# Side-chain swaps in a minibinder directed at RimM

Target, ribosome maturation factor RimM from Xanthomonas oryzae pv. oryzae: MKQTERRILLGRVVGAFGVKGELKLESWTEPRSAIFRYQPWIVRAPSGQESVINGVRGRDQGKNLIAVFPGVADRDTVEAMHGTEIYVARSALPPPKPDEYYWVDLEELQVETVEGVKLGTVSHLFSTGSNDVVVVRGDRERMIPFVFPDFVKSVDFEANLIVVDWDPDF

Starting binder, 72 residues: SREYWEALKKREKPLYGLYLIMKNIAAKEGGPLEEAFQEVKEKAERGEITDEEFREELDRLFEEQLRRRRAQ

Folding the sequences together gives this model.
């Protein structure tokens, strides 16, 4: 392989839930419970110790996202896990649906206007609620609607390039 | 009014992002879209609408310009 496979931080353990070894998670997937679909997990304790875990189950419950780790059944063990980070290999994510993109795949792509003006590279994305926005870092920060075909004309992973219809003076 | 937008950027960064996006689009399109945008912008600056009302109006303008672009 040409390079080490990228791993993606999806969430972390934020505490114990109840007394039977359930854990509260913070998840950055959308929906937050999707984190359970992408396994095995690479879990990294605050100490830096890592392990690979498969078969984690969980549920949404009110404000909490609750997980059960295989082989973990007591509260003292789970309290020691506070701050454990949850990663997956990029390959654990399924191919995106047609015309959809994982935001992690868009990071660091080059961005140019349809006229060929170089704006920089993708820093990150965020949602305004109704639309996704791509943040481009370059000579200055730009926020561009991630909306096809009106503002984003193409995403080409082979060329490492996103082409946008956007005024470079903005 | 500069203080207003800096405060919005700190308290509601996604809404500030939508404002900047609509500022760009309205300036480029001109005409009725720019007039509508400036009216909503001024209402927000004067405190005549809440942040949620401002977001709703900007979303409405954004969707309207999408419909116009796609009809062309």
């Amino acid at each position: 392989m040409k390079q080490t496979e990228r791993r993606i931080l999806l969430g972390r353990v934020v505490g114990a839930f109840g007394v039977k070894g359930e854990l509260k998670l913070e998840s950055w997937t959308e929906p937050r419970s999707a984190i359970f679909r992408y396994q095995p997990w690479i879990v990294r304790a605050p100490s830096g110790q890592e392990s690979v875990i498969n078969g984690v189950r969980g549920r949404d419950q009110g404000k909490n996202l609750i997980a059960v780790f295989p082989g973990v059944a007591d509260r003292d063990t789970v309290e020691a896990m506070h701050g454990t980070e949850i990663y997956v290999a990029r390959s654990a994510l399924p191919p995106p649906k047609p015309d959809e993109y994982y935001w992690v795949d868009l990071e660091e792509l080059q961005v140019e206007t349809v006229e060929g003006v170089k704006l920089g590279t993708v820093s990150h994305l965020f949602s305004t609620g109704s639309n996704d926005v791509v943040v481009v870092r370059g000579d200055r920060e730009r926020m561009i609607p991630f909306v096809f075909p009106d503002f984003v004309k193409s995403v080409d992973f082979e060329a490492n390039l996103i082409v946008v219809d956007w005024d470079p003076d903005f | 009014s500069r203080e207003y937008w800096e405060a919005l950027k700190k308290r509601e960064k996604p809404l500030y992002g939508l404002y900047l996006i609509m500022k760009n689009i309205a300036a480029k399109e001109g005409g009725p879209l720019e007039e509508a945008f400036q009216e909503v912008k001024e209402k927000a600056e004067r405190g005549e609408i809440t942040d949620e009302e401002f977001r709703e109006e900007l979303d409405r303008l954004f969707e309207e310009q999408l419909r116009r672009r796609r009809a062309q």

The site comprised target strand residues Phe126, Val133, Met143 and Pro145, together with loop residues including Ser130, Asn131, Asp150, Phe151, Asp165, Trp166 and Phe170. The binder met it with helices 2 and 4. Below, residues numbered above 100 belong to the target and all others to the binder.

All structures and binding effects were computed, and however plausible, none was measured. Each variant was built on and compared with the parent, the best design up to that point.

## 1. N24A

Asn24, in binder helix 2, packed against target Trp166 and Phe170. The variant was a better predicted binder and became the parent. Ala24 kept both contacts. A methyl group probably suited these aromatic rings better than a polar amide, and alanine also favors a helix.

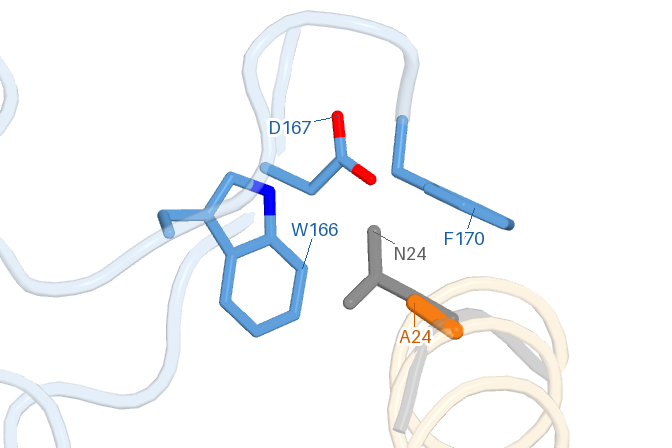
N24A near Trp166, Asp167 and Phe170, with the old side chain gray, the new one orange and target residues blue. These views use one predicted model apiece and draw its polar contacts as dashes; a bond that most other predictions lack is treated as absent in the text.

## 2. Q65Y

Gln65, in helix 4, had no stable contact with the target. Predicted binding was essentially unchanged, and the swap was not kept. Tyr65 packed against target Phe151, while binder Arg69 came near the like-charged Lys153. The added aromatic contact brought no evident net benefit.

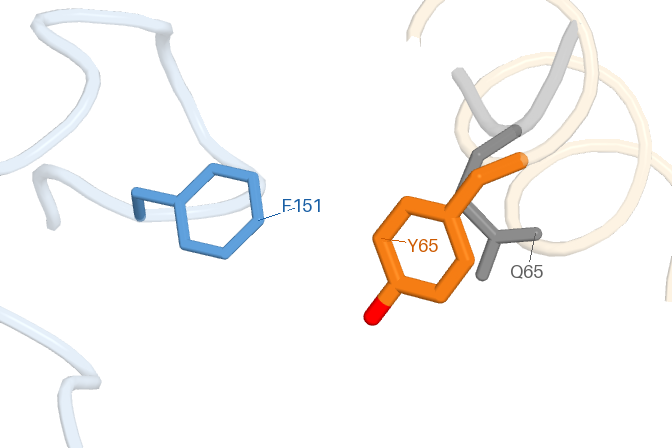
Q65Y beside target Phe151.

## 3. P14G + G17L

In helix 2, Pro14 rested on target Phe126 and Gly17 grazed Met143. The modelled interaction became far weaker, and no reliable binding arrangement emerged. Leucine may have crowded a close approach, or glycine may have loosened the helix; the two effects could not be separated.

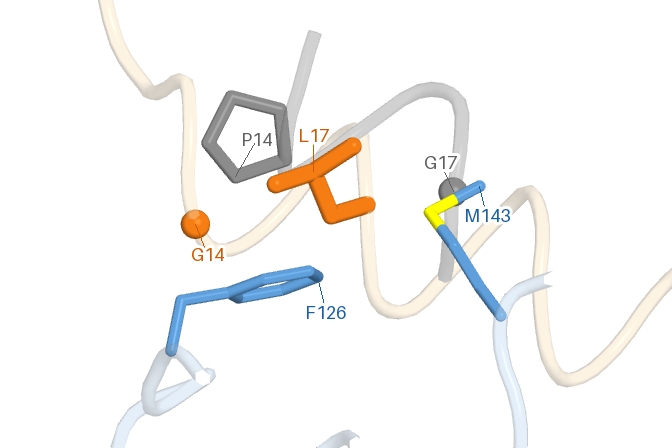
P14G + G17L with target Phe126 and Met143.

## 4. F62Q + E63L

In helix 4, Phe62 packed against target Asn131, Pro145, Val147 and Phe151, and Glu63 hydrogen-bonded to Asn131. This pair came out behind in the prediction. Gln62 hydrogen-bonded to Asn131, while Leu63 made no lasting contact.

The binder shifted, losing the packing of Pro14 on Phe126 and of Ile21 on Val133 and Met143. Binder Lys9 now paired with target Glu141, and Lys13 met His124 and Phe126. These gains apparently did not make up for the lost nonpolar packing.

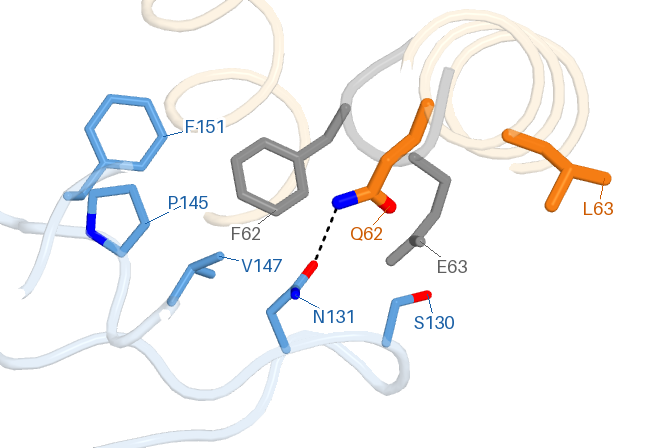
F62Q + E63L among target Ser130, Asn131, Pro145, Val147 and Phe151.

## 5. K23P + D59Y

Lys23 in helix 2 brushed target Phe170, and Asp59 in helix 4 lightly touched Thr128 and Ser130. The swaps were predicted to diminish binding sharply, and the binder could not be placed with confidence. Proline lacks the backbone NH that a helix needs, making it a likely cause, although the bulky tyrosine may have contributed.

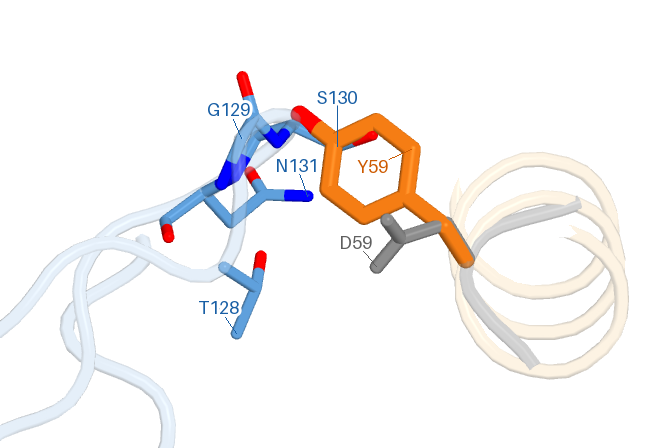
D59Y, overlaid on the parent's pose, near target Thr128, Gly129, Ser130 and Asn131.

## 6. L18F + F62I

Leu18 in helix 2 made glancing contact with target Thr128, and Phe62 lay against the patch around Pro145. The result was a much poorer predicted binder with no dependable pose. Both new residues were hydrophobic, so shape may have been the problem, but neither was tested alone.

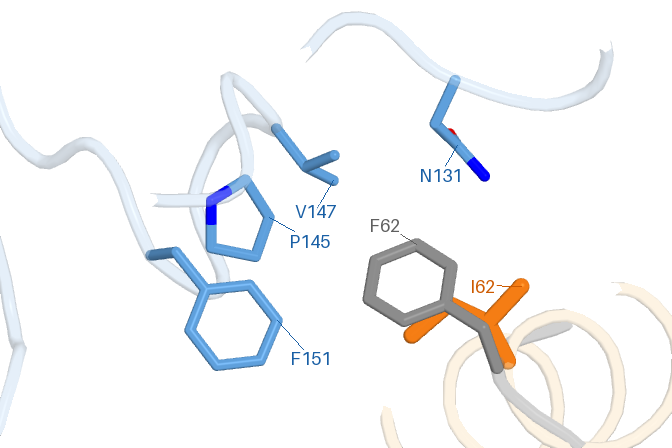
F62I, overlaid on the parent's pose, with target Asn131, Pro145, Val147 and Phe151.

## 7. D59K

Asp59 sat at the edge of target Thr128 and Ser130. With lysine there, the modelled interaction weakened. The binder took a different pose, in which Lys59 had no steady partner. A long, positive side chain may have fitted this loop less well than a short hydrogen-bond acceptor.

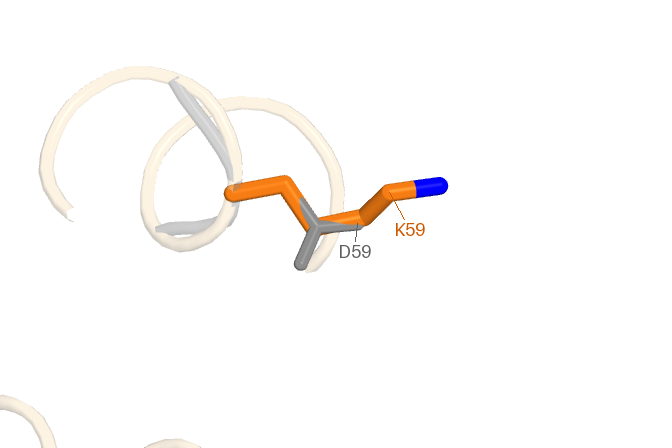
D59K, with the parent overlaid on the new pose and no target residue near enough to draw.

## 8. F62Y + R70G

Phe62 covered the Pro145 patch, while Arg70 in helix 4 formed a salt bridge with target Asp150 and a hydrogen bond to the Phe148 backbone. The variant fell behind in the prediction. Tyr62 hydrogen-bonded to Asn131, and Gly70 lost both of arginine's links. The binder shifted much as in variant 4, with Lys9 reaching Glu141 and Ile21 leaving Met143. Either the lost polar anchor or the altered packing could have been responsible.

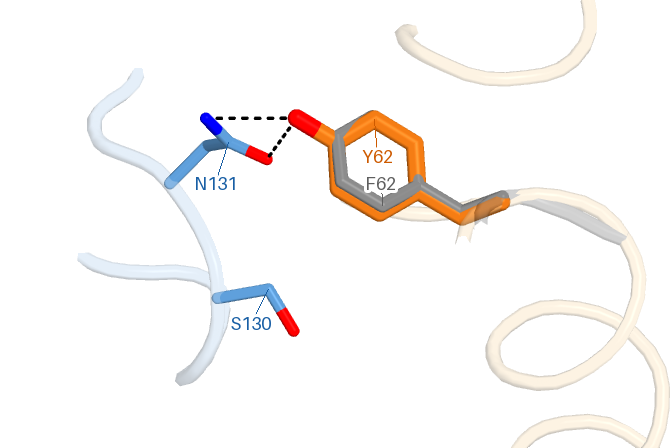
F62Y, with the parent overlaid on the new pose, beside target Ser130 and Asn131.

## 9. K23R + A24N

Lys23 skimmed target Phe170, and Ala24 packed against Trp166 and Phe170. Together the swaps were predicted to diminish binding. Arg23 made no steady contact, and Asn24 touched the same rings as alanine had. Because this reversed variant 1, the returning amide was the likelier cause.

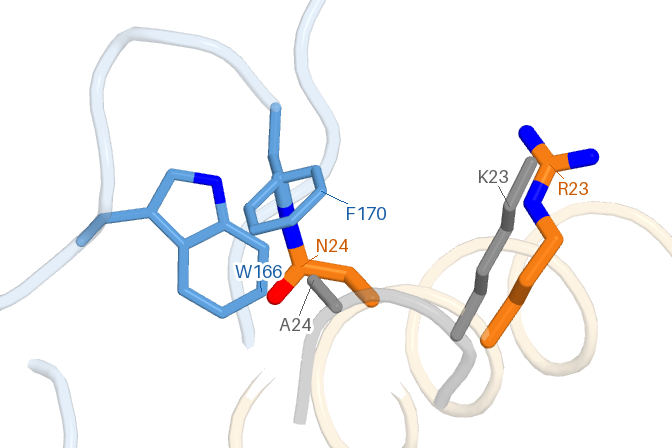
K23R + A24N near target Trp166 and Phe170.

## 10. L18S + F62Y

Leu18 lay lightly against target Thr128, and Phe62 packed on the Pro145 patch. The variant came out about level with the parent in the prediction and was not kept. Ser18 still grazed Thr128, and Tyr62 again hydrogen-bonded to Asn131 in a shifted pose. Tyrosine was thus tolerable in this pairing. That pointed to R70G as the liability in variant 8, unless Ser18 compensated here.

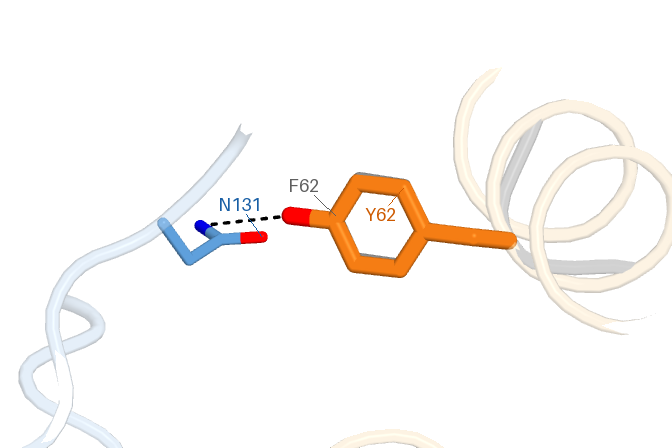
F62Y, with the parent overlaid on the new pose, next to target Asn131.

## 11. E63D

Glu63 hydrogen-bonded to target Asn131. Shortening it left the modelled interaction about as strong, and the parent stayed. Asp63 only brushed Asn131, suggesting that the hydrogen bond had contributed little.

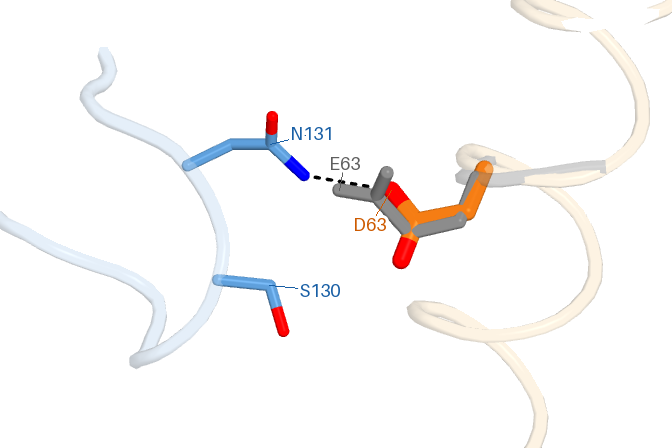
E63D near target Ser130 and Asn131.

## 12. A24P

Ala24 lay against target Trp166 and Phe170. Proline made a far poorer predicted binder, with no credible pose. Although small and nonpolar, it probably distorted helix 2 where it met the two rings.

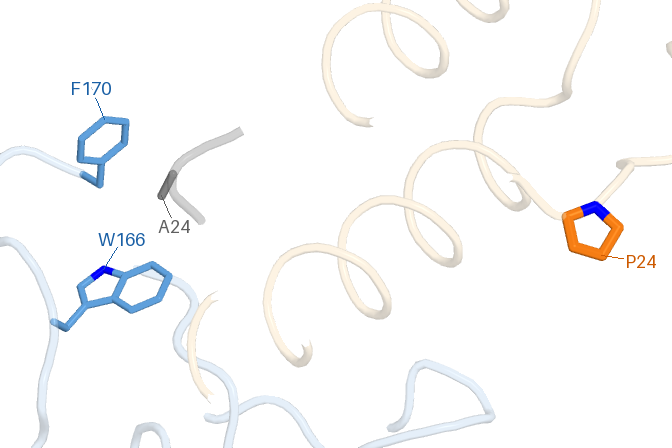
A24P, overlaid on the parent's pose, with target Trp166 and Phe170.

## 13. D59S

Asp59 made slight contact with target Thr128 and Ser130. Predicted binding hardly moved, and the swap was not retained. Ser59 hydrogen-bonded to Ser130 and binder Lys28 gained a salt bridge with Asp165, while Ile21 lost Met143 and Phe62 lost Val147. Read alongside variant 7, this suggested that a short polar residue sufficed at position 59, even without a charge.

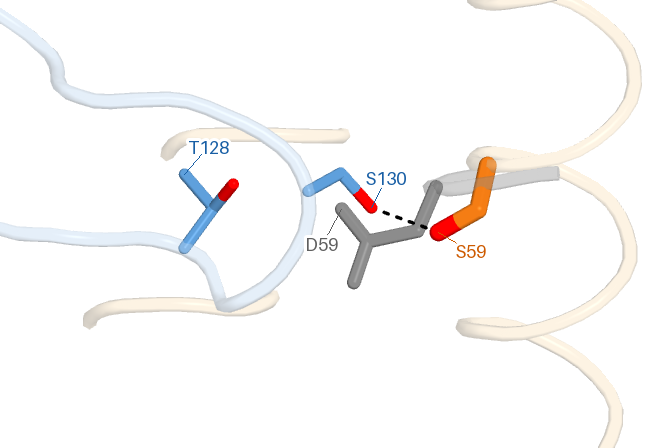
D59S beside target Thr128 and Ser130.

## 14. A24P + F62M

Ala24 contacted target Trp166 and Phe170, and Phe62 the Pro145 patch. The pair finished far behind in the prediction. In a shifted pose, Pro24 had no stable contact, while Met62 packed against Thr128, Asn131, Val133 and Pro145. Proline alone had been very damaging in variant 12, so the result said little about methionine.

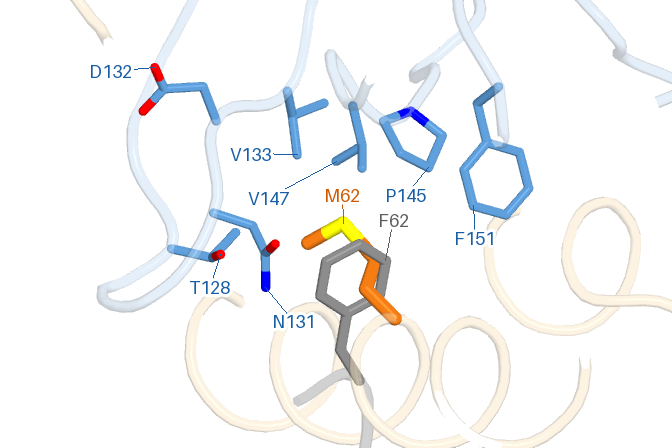
F62M among target residues including Thr128, Asn131, Val133, Pro145 and Phe151.

## 15. L18D + F62K

Leu18 grazed target Thr128, and Phe62 sat on the largely nonpolar Pro145 patch. The modelled interaction grew weaker. Asp18 packed against and hydrogen-bonded to Thr128, but Lys62 merely brushed Ser130. The binder shifted, separating Ile21 from Met143 and Leu66 from Asp150. A charged residue was probably a poor substitute for the ring, though Asp18 may have shared the blame.

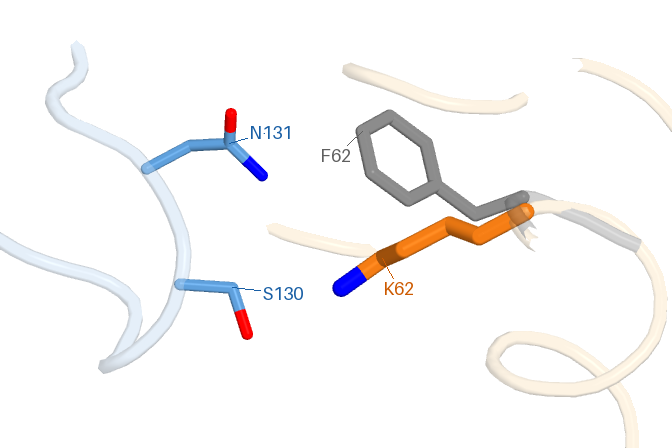
F62K, with the parent overlaid on the new pose, near target Ser130 and Asn131.

## 16. R69E

Arg69, in helix 4, formed a salt bridge with target Asp150 and hydrogen-bonded to its backbone. Reversing the charge made little difference to predicted binding, and the parent was retained. The binder adopted a different pose in which Glu69 had no steady contact. The contacts did not explain why the loss cost so little.

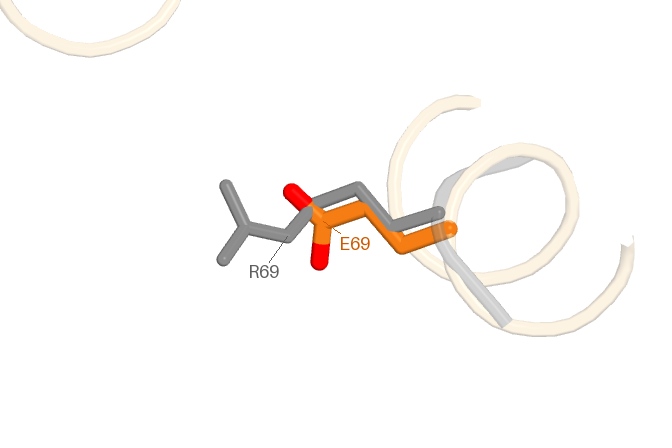
R69E, with the parent overlaid on the new pose and no target residue within drawing range.

## 17. G17A + K28R

In helix 2, Gly17 just reached target Met143, and Lys28 just reached Asp165. These swaps were predicted to boost binding, and the variant became the parent. Ala17 packed against Phe126 and Met143, and Arg28 formed a salt bridge with Asp165, although Pro14 lost Phe126 and Phe62 lost Val147. The methyl group plausibly filled a small gap and steadied the helix, while arginine may have engaged the carboxylate better. Neither swap was isolated.

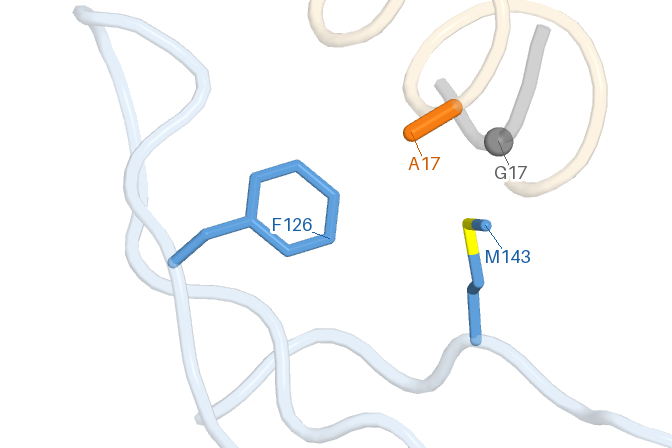
G17A with target Phe126 and Met143.

## 18. A26S + Q65Y

Neither Ala26 in helix 2 nor Gln65 in helix 4 had a steady target contact. The prediction placed the variant roughly even with the parent, and it was not adopted. Ser26 also lacked a partner, and Tyr65 again packed on Phe151. Ile21 lost Met143 and Ile25 lost Trp166, which may have offset the new contact.

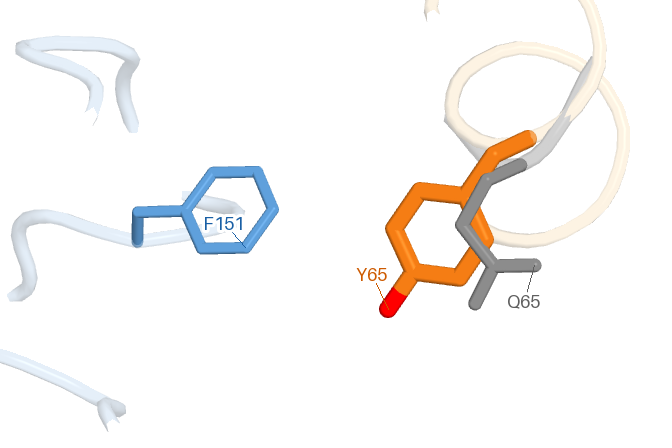
Q65Y next to target Phe151.

## The best design and what the target favored

The best design carried N24A + G17A + K28R. It was a better predicted binder than the start, with a confidently modelled interface.

Final sequence: SREYWEALKKREKPLYALYLIMKAIAAREGGPLEEAFQEVKEKAERGEITDEEFREELDRLFEEQLRRRRAQ

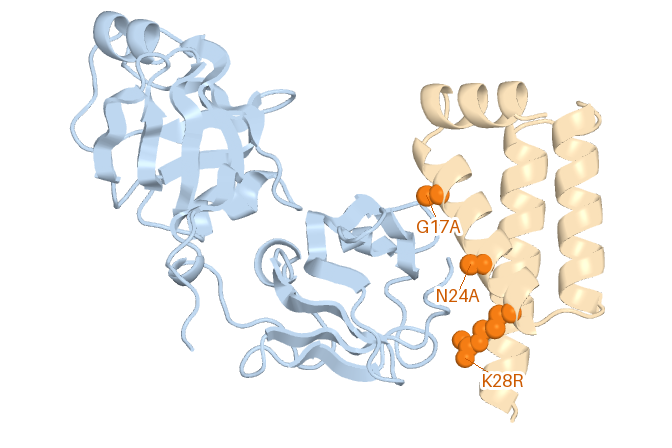
The final complex, with the target pale blue, the binder pale orange and the side chains that differ from the start as orange spheres.

The predictions favored an intact helix 2 with a nonpolar face. Alanine suited position 24, against target Trp166 and Phe170. Alanine at 17, against Phe126 and Met143, was favored jointly with arginine at 28, opposite Asp165. Binder Ile21, Ile25 and Ala27 completed this face but were never varied.

On helix 4, the predictions favored an aromatic residue at 62, with phenylalanine covering target Pro145 and Phe151, and a short polar residue at 59 near Ser130. Arg70, paired with Asp150, appeared worth keeping, whereas positions 63, 65 and 69 tolerated the swaps tried.

The clearest things to avoid were proline in the middle of helix 2, asparagine at 24 and lysine at 59. Leucine at 17 and glutamine, lysine or isoleucine at 62 were also disfavored, though only in combination with other swaps.